How does a small helical protein hold a surface that is greasy in one place and strongly positive in the next? That is the problem posed by this target, the nucleotidyl transferase AbiEii toxin from Microbacteriaceae, part of a type IV toxin-antitoxin system. On the target, Arg195, Arg198 and Lys200 carry positive charge, while Tyr202, Met203 and Ala207 offer a less polar strip nearby. A loop adds Val164 and Asn165, and Arg169 brings another positive charge. A binder has to answer the charges without spoiling the packing.

The binder is an 81-residue minibinder, and two long helices supply its contacts. Everything here is computed, not measured: structures are predicted, and each change in binding reflects how favorably a structure prediction model rates that variant's interface.

Target sequence: MTPRQEASWHGIIAVARRVPSGWCLVGGQMVQLWCWEREVAPVRPTDDGDAVLDIRAHPDIMMQFTRALVDSGFEPDGQDWQGHQHRWVNQDHGQIDILLPEGIGERAKRVGVRGGTTLETPGAQNVLHRAQPFEVSLERQNARIFRPTLQGALIAKAYAYGLVNDPLRLRHIQDFAVLSSMIRISDRVADGLERKERNKLYMAYSAAITEPLALSVDDGNGLRRLATAMAWKA

Starting binder, the first baseline: NKEELEKLLEELRKVFEKIFEVLEELFDRLFDKLDDGGGDDDDDGEELEELIEAVAKIYTRVARIYDVIMKALEEEIKRQQ

Predicted starting complex, target first:
Amino acid sequence: MTPRQEASWHGIIAVARRVPSGWCLVGGQMVQLWCWEREVAPVRPTDDGDAVLDIRAHPDIMMQFTRALVDSGFEPDGQDWQGHQHRWVNQDHGQIDILLPEGIGERAKRVGVRGGTTLETPGAQNVLHRAQPFEVSLERQNARIFRPTLQGALIAKAYAYGLVNDPLRLRHIQDFAVLSSMIRISDRVADGLERKERNKLYMAYSAAITEPLALSVDDGNGLRRLATAMAWKA
Amino acid sequence: NKEELEKLLEELRKVFEKIFEVLEELFDRLFDKLDDGGGDDDDDGEELEELIEAVAKIYTRVARIYDVIMKALEEEIKRQQ
């Protein structure tokens, strides 16, 4: 790993030790955890931590998480015109972004320790519903970090692909293909899907089978396994 | 100039966002019809599956066109700084 990638991982671990629950790792670090667990080589580097906060179940999580960020040496990297302090950085160039679910209501305690709020993202609640604990060990530092099931990870990337103004949309499709390449029958990726989740998965799959960067992952075999599991016509 | 390009970028963003919204709504409605007809053995199910696939392919192609256009405009705006 590069020094920046290590700084971001050490930061996430430090926060996880201070705030052991109420949030879930997403984004590139979540994909990297799945790659490590399934012994798959990541196809792209990731420099950032991304966390969705379970503010519905943990009303104080925004204050708790941002306090843990400060205690771990992180500060907001600016604030947008709407008051969003989503990006937090430390002196080692580690980066952690924080996100909230959509539709959390006006009464939500969404202001953090430095007076800002953060961005809402579609799919965050779907991911939080599938959060499960995972033991992470890095250079003698240990933490229990929640990350989604493989199904939840696929759903997260499918929702991210639907963010039409996201300049990194192709990265989400590449990650979707990487996650698909790890599917096992025991992952039950087709079980218990809401209609909207299934529809998002189909849209991401449809994009992935036409994208060279995604098709090169495992020769497209993972995408075929996903289609088989979903009973989609290939 | 830069100001005109930024206005064009914003207008195109709005147009494409509406197109994606329509395609997603159409896609969702087609899947709803397929789900409601699930278990039926008529040819309408096969036609719906073909339409769903076609709408998803159109969405993907429109998304790619949007990404190309937006990248080109953003690069031109940078060039004029």

Quick question: does Ala63Asp make the binder bind the target better?

Result: No, it is predicted to bind far worse, so the baseline stays. Ala63 sits on the binder's second helix, lightly touching the target's Tyr161 and Arg169. With Asp63 the model no longer places the binder confidently, so there are no new contacts to read. A likely reason is that a larger, charged side chain suits this close spot less well than a small, nonpolar one.

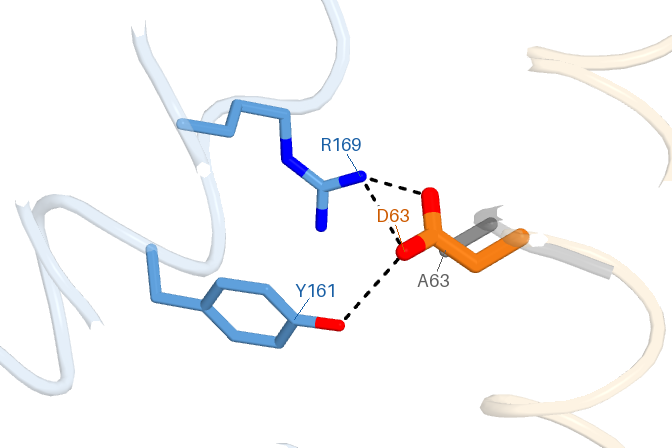
Ala63Asp, with the old side chain in gray, the new one in orange and the target's Tyr161 and Arg169 in blue. Dashes in these pictures mark polar contacts in a single prediction; the text follows the consensus of the predictions, so the two can differ.

Would Phe27Leu/Asp35Glu strengthen how the binder grips the target?

Result: No, the grip is predicted to weaken, and the baseline is unchanged. Both residues are on the first helix. Phe27 packs against the target's Asn199, Tyr202 and Met203, while Asp35 forms salt bridges with Arg195 and Arg198. The variant has no confident pose to compare. Leucine lacks the aromatic ring, and glutamate keeps the charge on a longer side chain; either difference may matter, and the pair can't be separated.

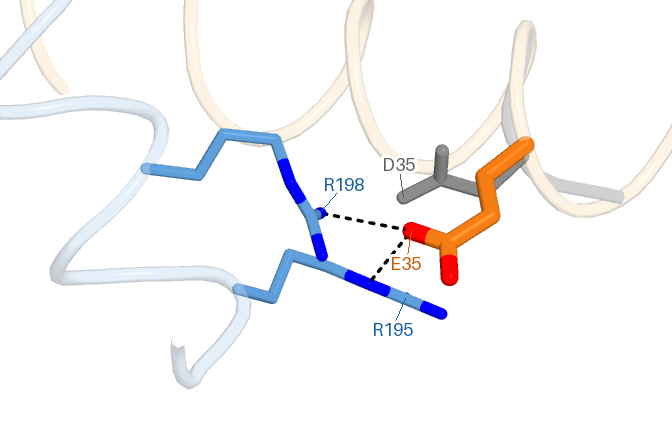
Asp35Glu, shown with the target's Arg195 and Arg198.

Does Glu53Asn improve binding, or is it a liability?

Result: It's a predicted liability, and the baseline holds. Position 53, on the second helix, makes only a light contact with the target's Tyr202, and Asn53 makes the same one. The visible loss is elsewhere: the binder's Arg64 gives up a hydrogen bond to Thr210. Why a change at 53 should cost that bond isn't clear from the contacts.

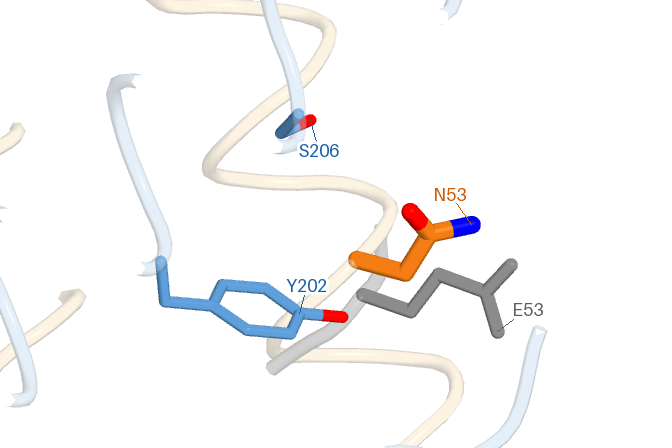
Glu53Asn, shown with the target's Tyr202 and Ser206.

If Glu50Asp/Lys57Gln were adopted, would it be worth keeping for binding purposes?

Result: Yes, binding is predicted to improve with it, and this variant becomes the baseline. On the second helix, Glu50 has no steady contact, whereas Asp50 forms a salt bridge with the target's Lys233. Lys57 only grazes Ser206, whereas Gln57 hydrogen-bonds to both its side chain and its backbone. A fair inference is that these new polar contacts help, though the two changes arrive together and neither can claim the gain.

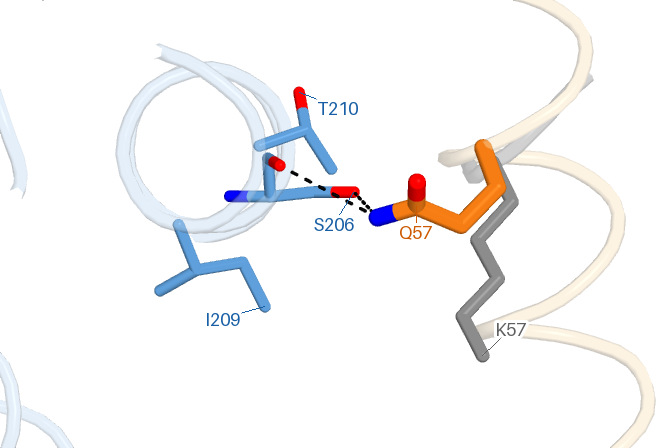
Lys57Gln, shown with the target's Ser206, Ile209 and Thr210.

Hypothetically, would Arg13Thr/Phe27His/Glu46Trp make this binder worse at binding the target or better?

Result: Worse, and by a large predicted margin; the baseline stays. Arg13 packs on the target's Asn165, Phe27 covers Asn199, Tyr202 and Met203, and Glu46 touches nothing steadily. The variant has no trustworthy pose. Histidine is aromatic but more polar than phenylalanine, which may suit the greasy part of this site poorly. Still, three changes share the blame.

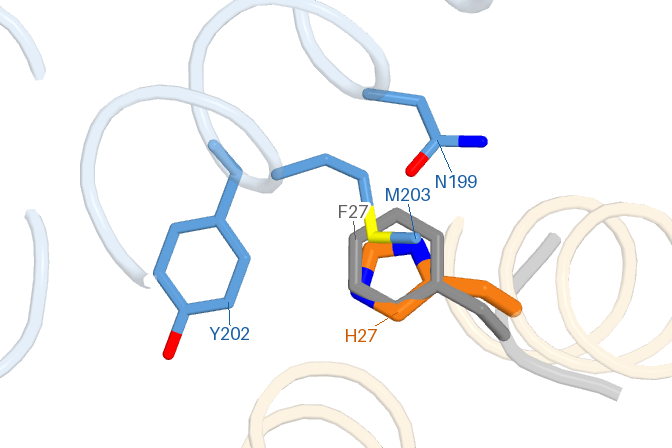
Phe27His, shown with the target's Asn199, Tyr202 and Met203.

Which direction does binding move with Asp36Ser/Ala63Val?

Result: Downward, according to the prediction, so the baseline is kept. Asp36, on the first helix, has a salt bridge with the target's Arg195; Ser36 has no steady contact. Val63 packs on Tyr161 and Arg169 where Ala63 only brushes them, but the binder's Asp67 loses its salt bridge with Arg169. Asp32 and Tyr66 pick up some packing, on Arg195 and Val164. The likely lesson is that added packing doesn't repay two lost charge pairs.

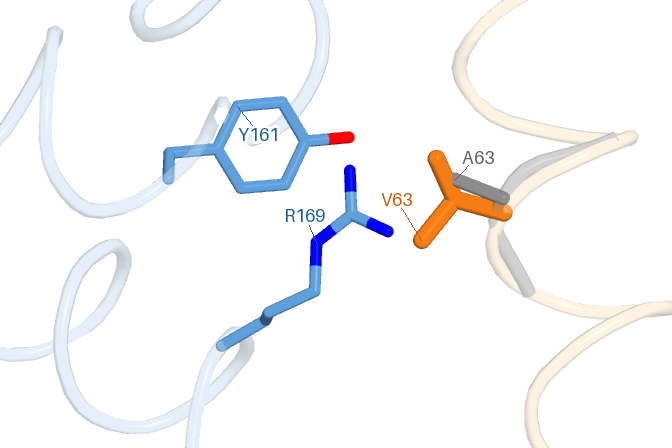
Ala63Val, shown with the target's Tyr161 and Arg169.

Quick question: does Glu17Arg/Thr60Met make the binder bind the target better?

Result: No, the prediction is far worse binding, and the baseline remains. Glu17, on the first helix, hydrogen-bonds to the target's Asn165. Thr60, on the second, packs on Ala207. No confident pose survives the pair. One change reverses a charge and the other puts a long side chain in place of a compact one; either could plausibly disturb the fit, and the test doesn't say which does.

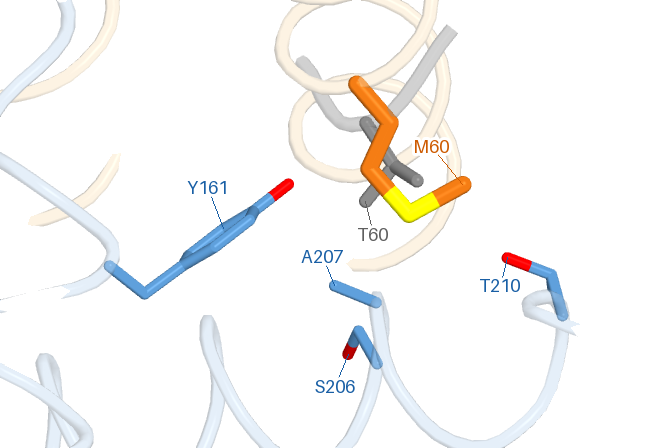
Thr60Met, shown with the target's Tyr161, Ser206, Ala207 and Thr210.

Would Phe20Leu strengthen how the binder grips the target?

Result: Yes, it is predicted to strengthen binding, and it joins the baseline. Phe20 packs on the target's Val164 from the first helix. Leu20 touches that valine only lightly, but the binder's Glu17 now packs there too. Perhaps the smaller nonpolar side chain leaves its neighbor a better share of the surface. Because this change is made alone, the gain belongs to it.

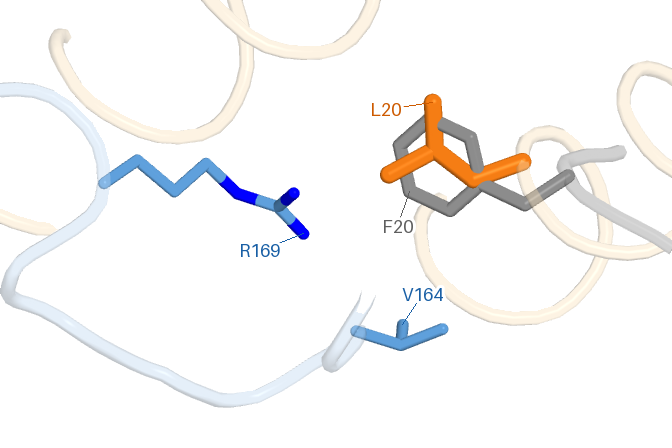
Phe20Leu, shown with the target's Val164 and Arg169.

Does Leu20Glu/Ala56Tyr improve binding, or is it a liability?

Result: It's a liability, with a large predicted loss, and the baseline stands. Leu20 lies lightly against the target's Val164, and Ala56, on the second helix, packs on Tyr202. The variant yields no confident pose. Glutamate brings charge to a nonpolar contact, and tyrosine brings bulk where a small alanine already fits. Both are reasonable suspects, but neither is tested alone.

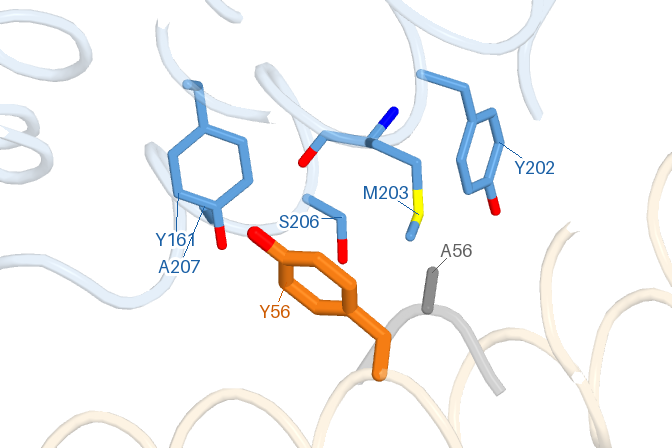
Ala56Tyr, laid onto the earlier design's pose, with the target's Tyr161, Tyr202, Met203, Ser206 and Ala207.

If Glu17Leu/Leu20Gln were adopted, would it be worth keeping for binding purposes?

Result: No, binding is predicted to decline with it, and the baseline doesn't move. The contacts look respectable: Leu17 still packs on the target's Val164, Gln20 gains a hydrogen bond to the backbone of Gly162, and the binder's Glu24 packs on Met203. Nothing in that list explains the decline. It is a useful warning that a longer list of contacts need not mean a better predicted interface.

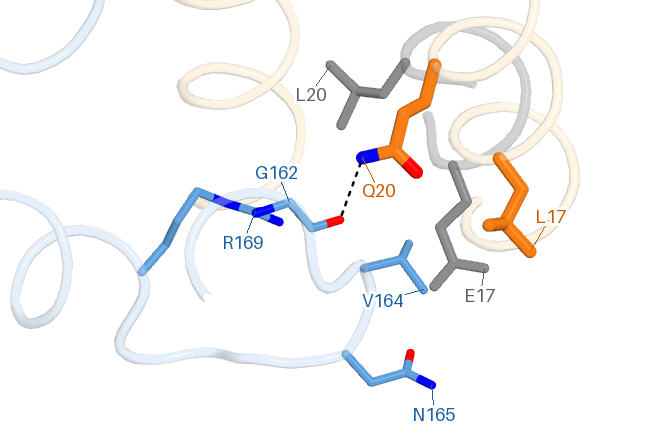
Glu17Leu and Leu20Gln, shown with the target's Gly162, Val164, Asn165 and Arg169.

Hypothetically, would Arg13Leu/Phe27Tyr make this binder worse at binding the target or better?

Result: Worse, with a large predicted drop; the baseline is retained. Arg13 lightly touches the target's Asn165, and Phe27 again packs on Asn199, Tyr202 and Met203. The pose is lost to confidence once more. Tyrosine keeps the ring but adds a polar hydroxyl, which may be unwelcome in this packed spot. Arg13Leu changes alongside it, so that remains a suspicion.

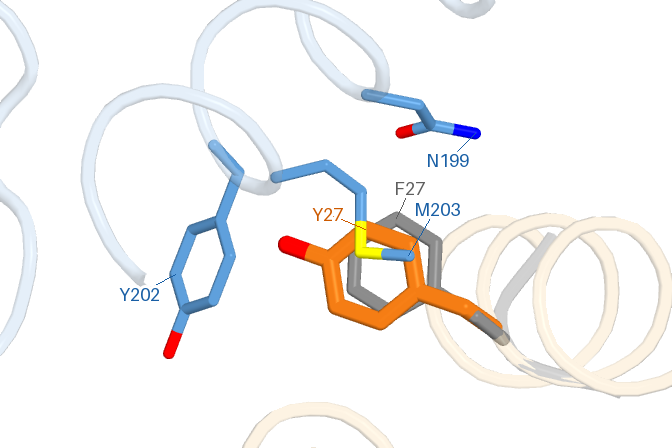
Phe27Tyr, laid onto the earlier design's pose, with the target's Asn199, Tyr202 and Met203.

Which direction does binding move with Ala63Asp, this time on the baseline that carries Asp50, Gln57 and Leu20?

Result: Downward, and steeply, in the prediction, so the baseline is untouched. Here Ala63 packs on the target's Arg169, yet the aspartate variant again has no confident pose. An opposite charge near Arg169 might sound attractive, but size and polarity at this position probably count against it.

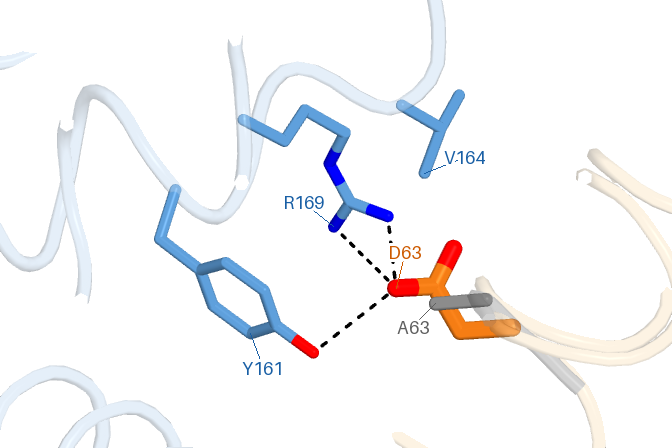
Ala63Asp on the later baseline, shown with the target's Tyr161, Val164 and Arg169.

Quick question: does Glu53Gln/Thr60Val/Gln80Leu make the binder bind the target better?

Result: Yes, predicted binding goes up, and this variant becomes the baseline. All three positions are on the second helix. Val60 packs on the target's Ser206 and Ala207, where Thr60 packs on Ala207 alone. Gln53 brushes Lys233 as well as Tyr202, and the binder's Ala56 adds packing on Met203. Leu80 has no steady contact. Compact, nonpolar valine plausibly suits this surface, but the gain belongs to the trio.

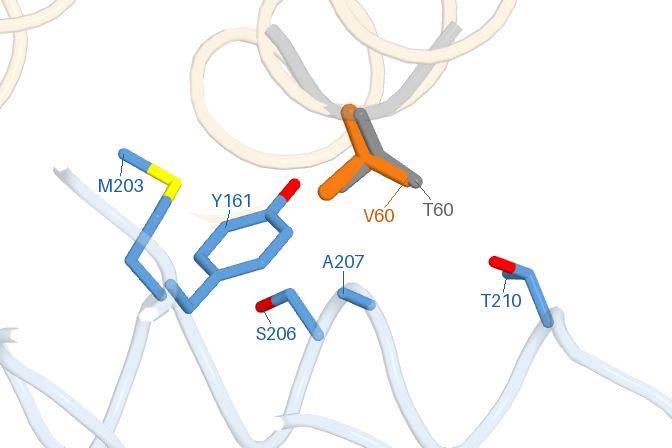
Thr60Val, shown with the target's Tyr161, Met203, Ser206, Ala207 and Thr210.

Would Arg13Tyr/Asp44Glu strengthen how the binder grips the target?

Result: No, binding is predicted to stay roughly where it was, and the baseline is kept. Tyr13 packs on the target's Val164 and Asn165, while Arg13 packs on Asn165 only. Against that, the binder's Glu17 loses its hydrogen bond to Asn165, and Arg64 loses one to Thr210. Position 44 has no steady contact either way. More packing and less hydrogen bonding may simply offset each other.

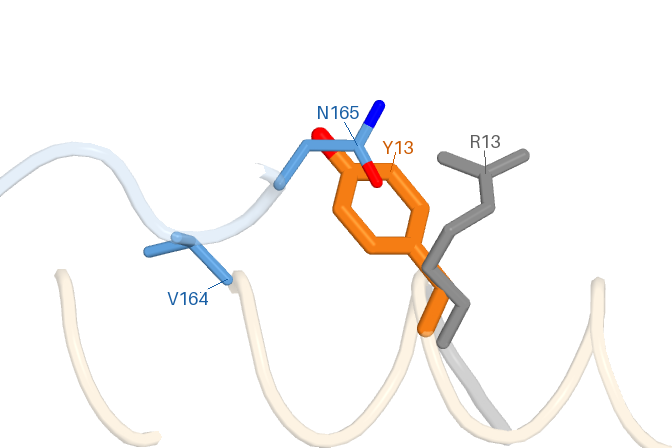
Arg13Tyr, shown with the target's Val164 and Asn165.

Does Ala63Asp improve binding, or is it a liability, when the baseline also carries Gln53, Val60 and Leu80?

Result: It's a liability, with a large predicted loss, and the baseline stays. This time the contacts can be read. Asp63 hydrogen-bonds to the target's Tyr161 and forms a salt bridge with Arg169. But the binder's Asp67 loses both its packing and its salt bridge with that same arginine, and Glu17 loses its packing on Val164. The new acid seems to replace an existing partner, not add to it.

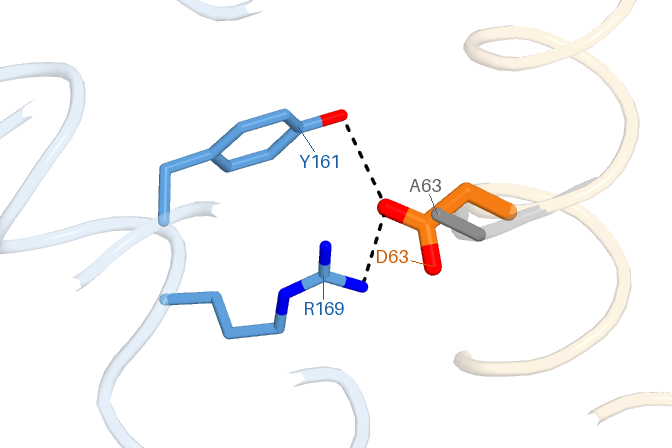
Ala63Asp on the latest baseline, shown with the target's Tyr161 and Arg169.

If Arg13Tyr/Glu21His/Asp67Leu were adopted, would it be worth keeping for binding purposes?

Result: Not especially; predicted binding barely changes, and the baseline stays. Leu67 gives up Asp67's packing and salt bridge with the target's Arg169, but packs on Pro167 and Leu170, and the binder's Met70 joins on Pro167. Tyr13 keeps the packing on Asn165, Glu17 loses its contacts with Val164 and Asn165, and position 21 has no steady contact. Nonpolar contacts may be making up for the lost polar ones.

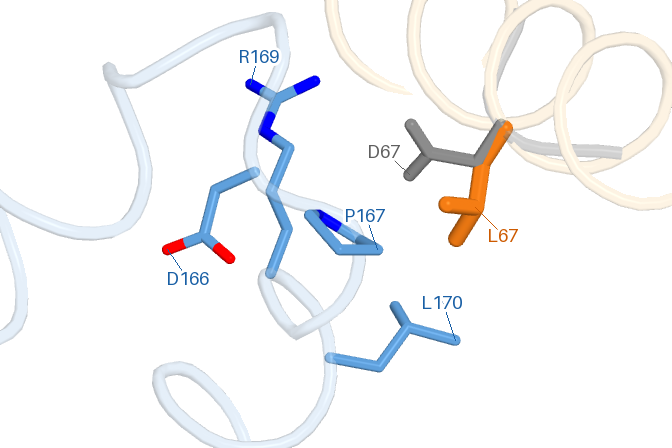
Asp67Leu, shown with the target's Asp166, Pro167, Arg169 and Leu170.

The overall best is therefore the baseline carrying Phe20Leu, Glu50Asp, Glu53Gln, Lys57Gln, Thr60Val and Gln80Leu. Its predicted improvement over the starting binder is large; whether it truly binds is unknown.

Final binder: NKEELEKLLEELRKVFEKILEVLEELFDRLFDKLDDGGGDDDDDGEELEDLIQAVAQIYVRVARIYDVIMKALEEEIKRLQ

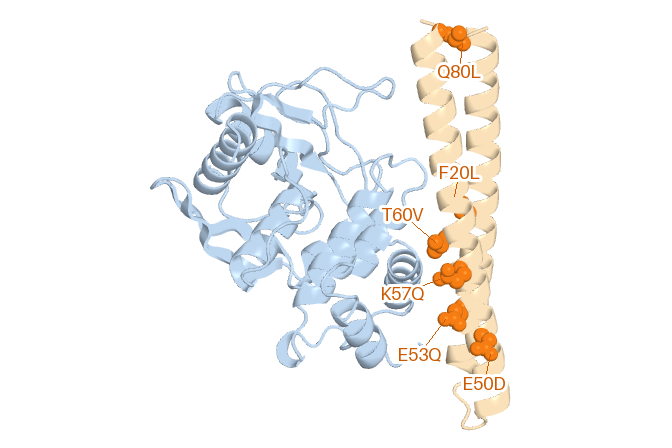
The whole final complex, target in pale blue and binder in pale orange, with the side chains that differ from the start as orange spheres.

What does this target want from a binder? On the first helix, the predictions favor phenylalanine at 27, against Asn199, Tyr202 and Met203: leucine, histidine and tyrosine all appear in losing variants, though always with other changes. They favor acids at 32, 35 and 36 facing Arg195, with 35 also reaching Arg198; changes at 35 and 36 are seen only in losing pairs. Leucine at 20 is the clearest gain, since it is tested alone against phenylalanine. Glutamate at 17 looks worth keeping, with less certainty.

On the second helix, small and nonpolar is the theme. Keep alanine at 63, where aspartate fails on three baselines and valine appears in a losing pair. Alanine at 56 and valine at 60 also look suitable, while bulkier tyrosine and methionine there belong to failed pairs. Aspartate at 50 and glutamine at 57 offer polar partners to Lys233 and Ser206, with shared credit. Position 53 is subtler: asparagine alone hurts, yet glutamine sits in a winning trio. Positions 13 and 67 seem more forgiving, since tyrosine at 13, and leucine at 67 alongside it, leave predicted binding about level.

Above all, avoid placing a new charge in a packed spot just because an opposite charge is nearby. The predictions favor acids where they already pair with the target's arginines, and compact nonpolar side chains between them.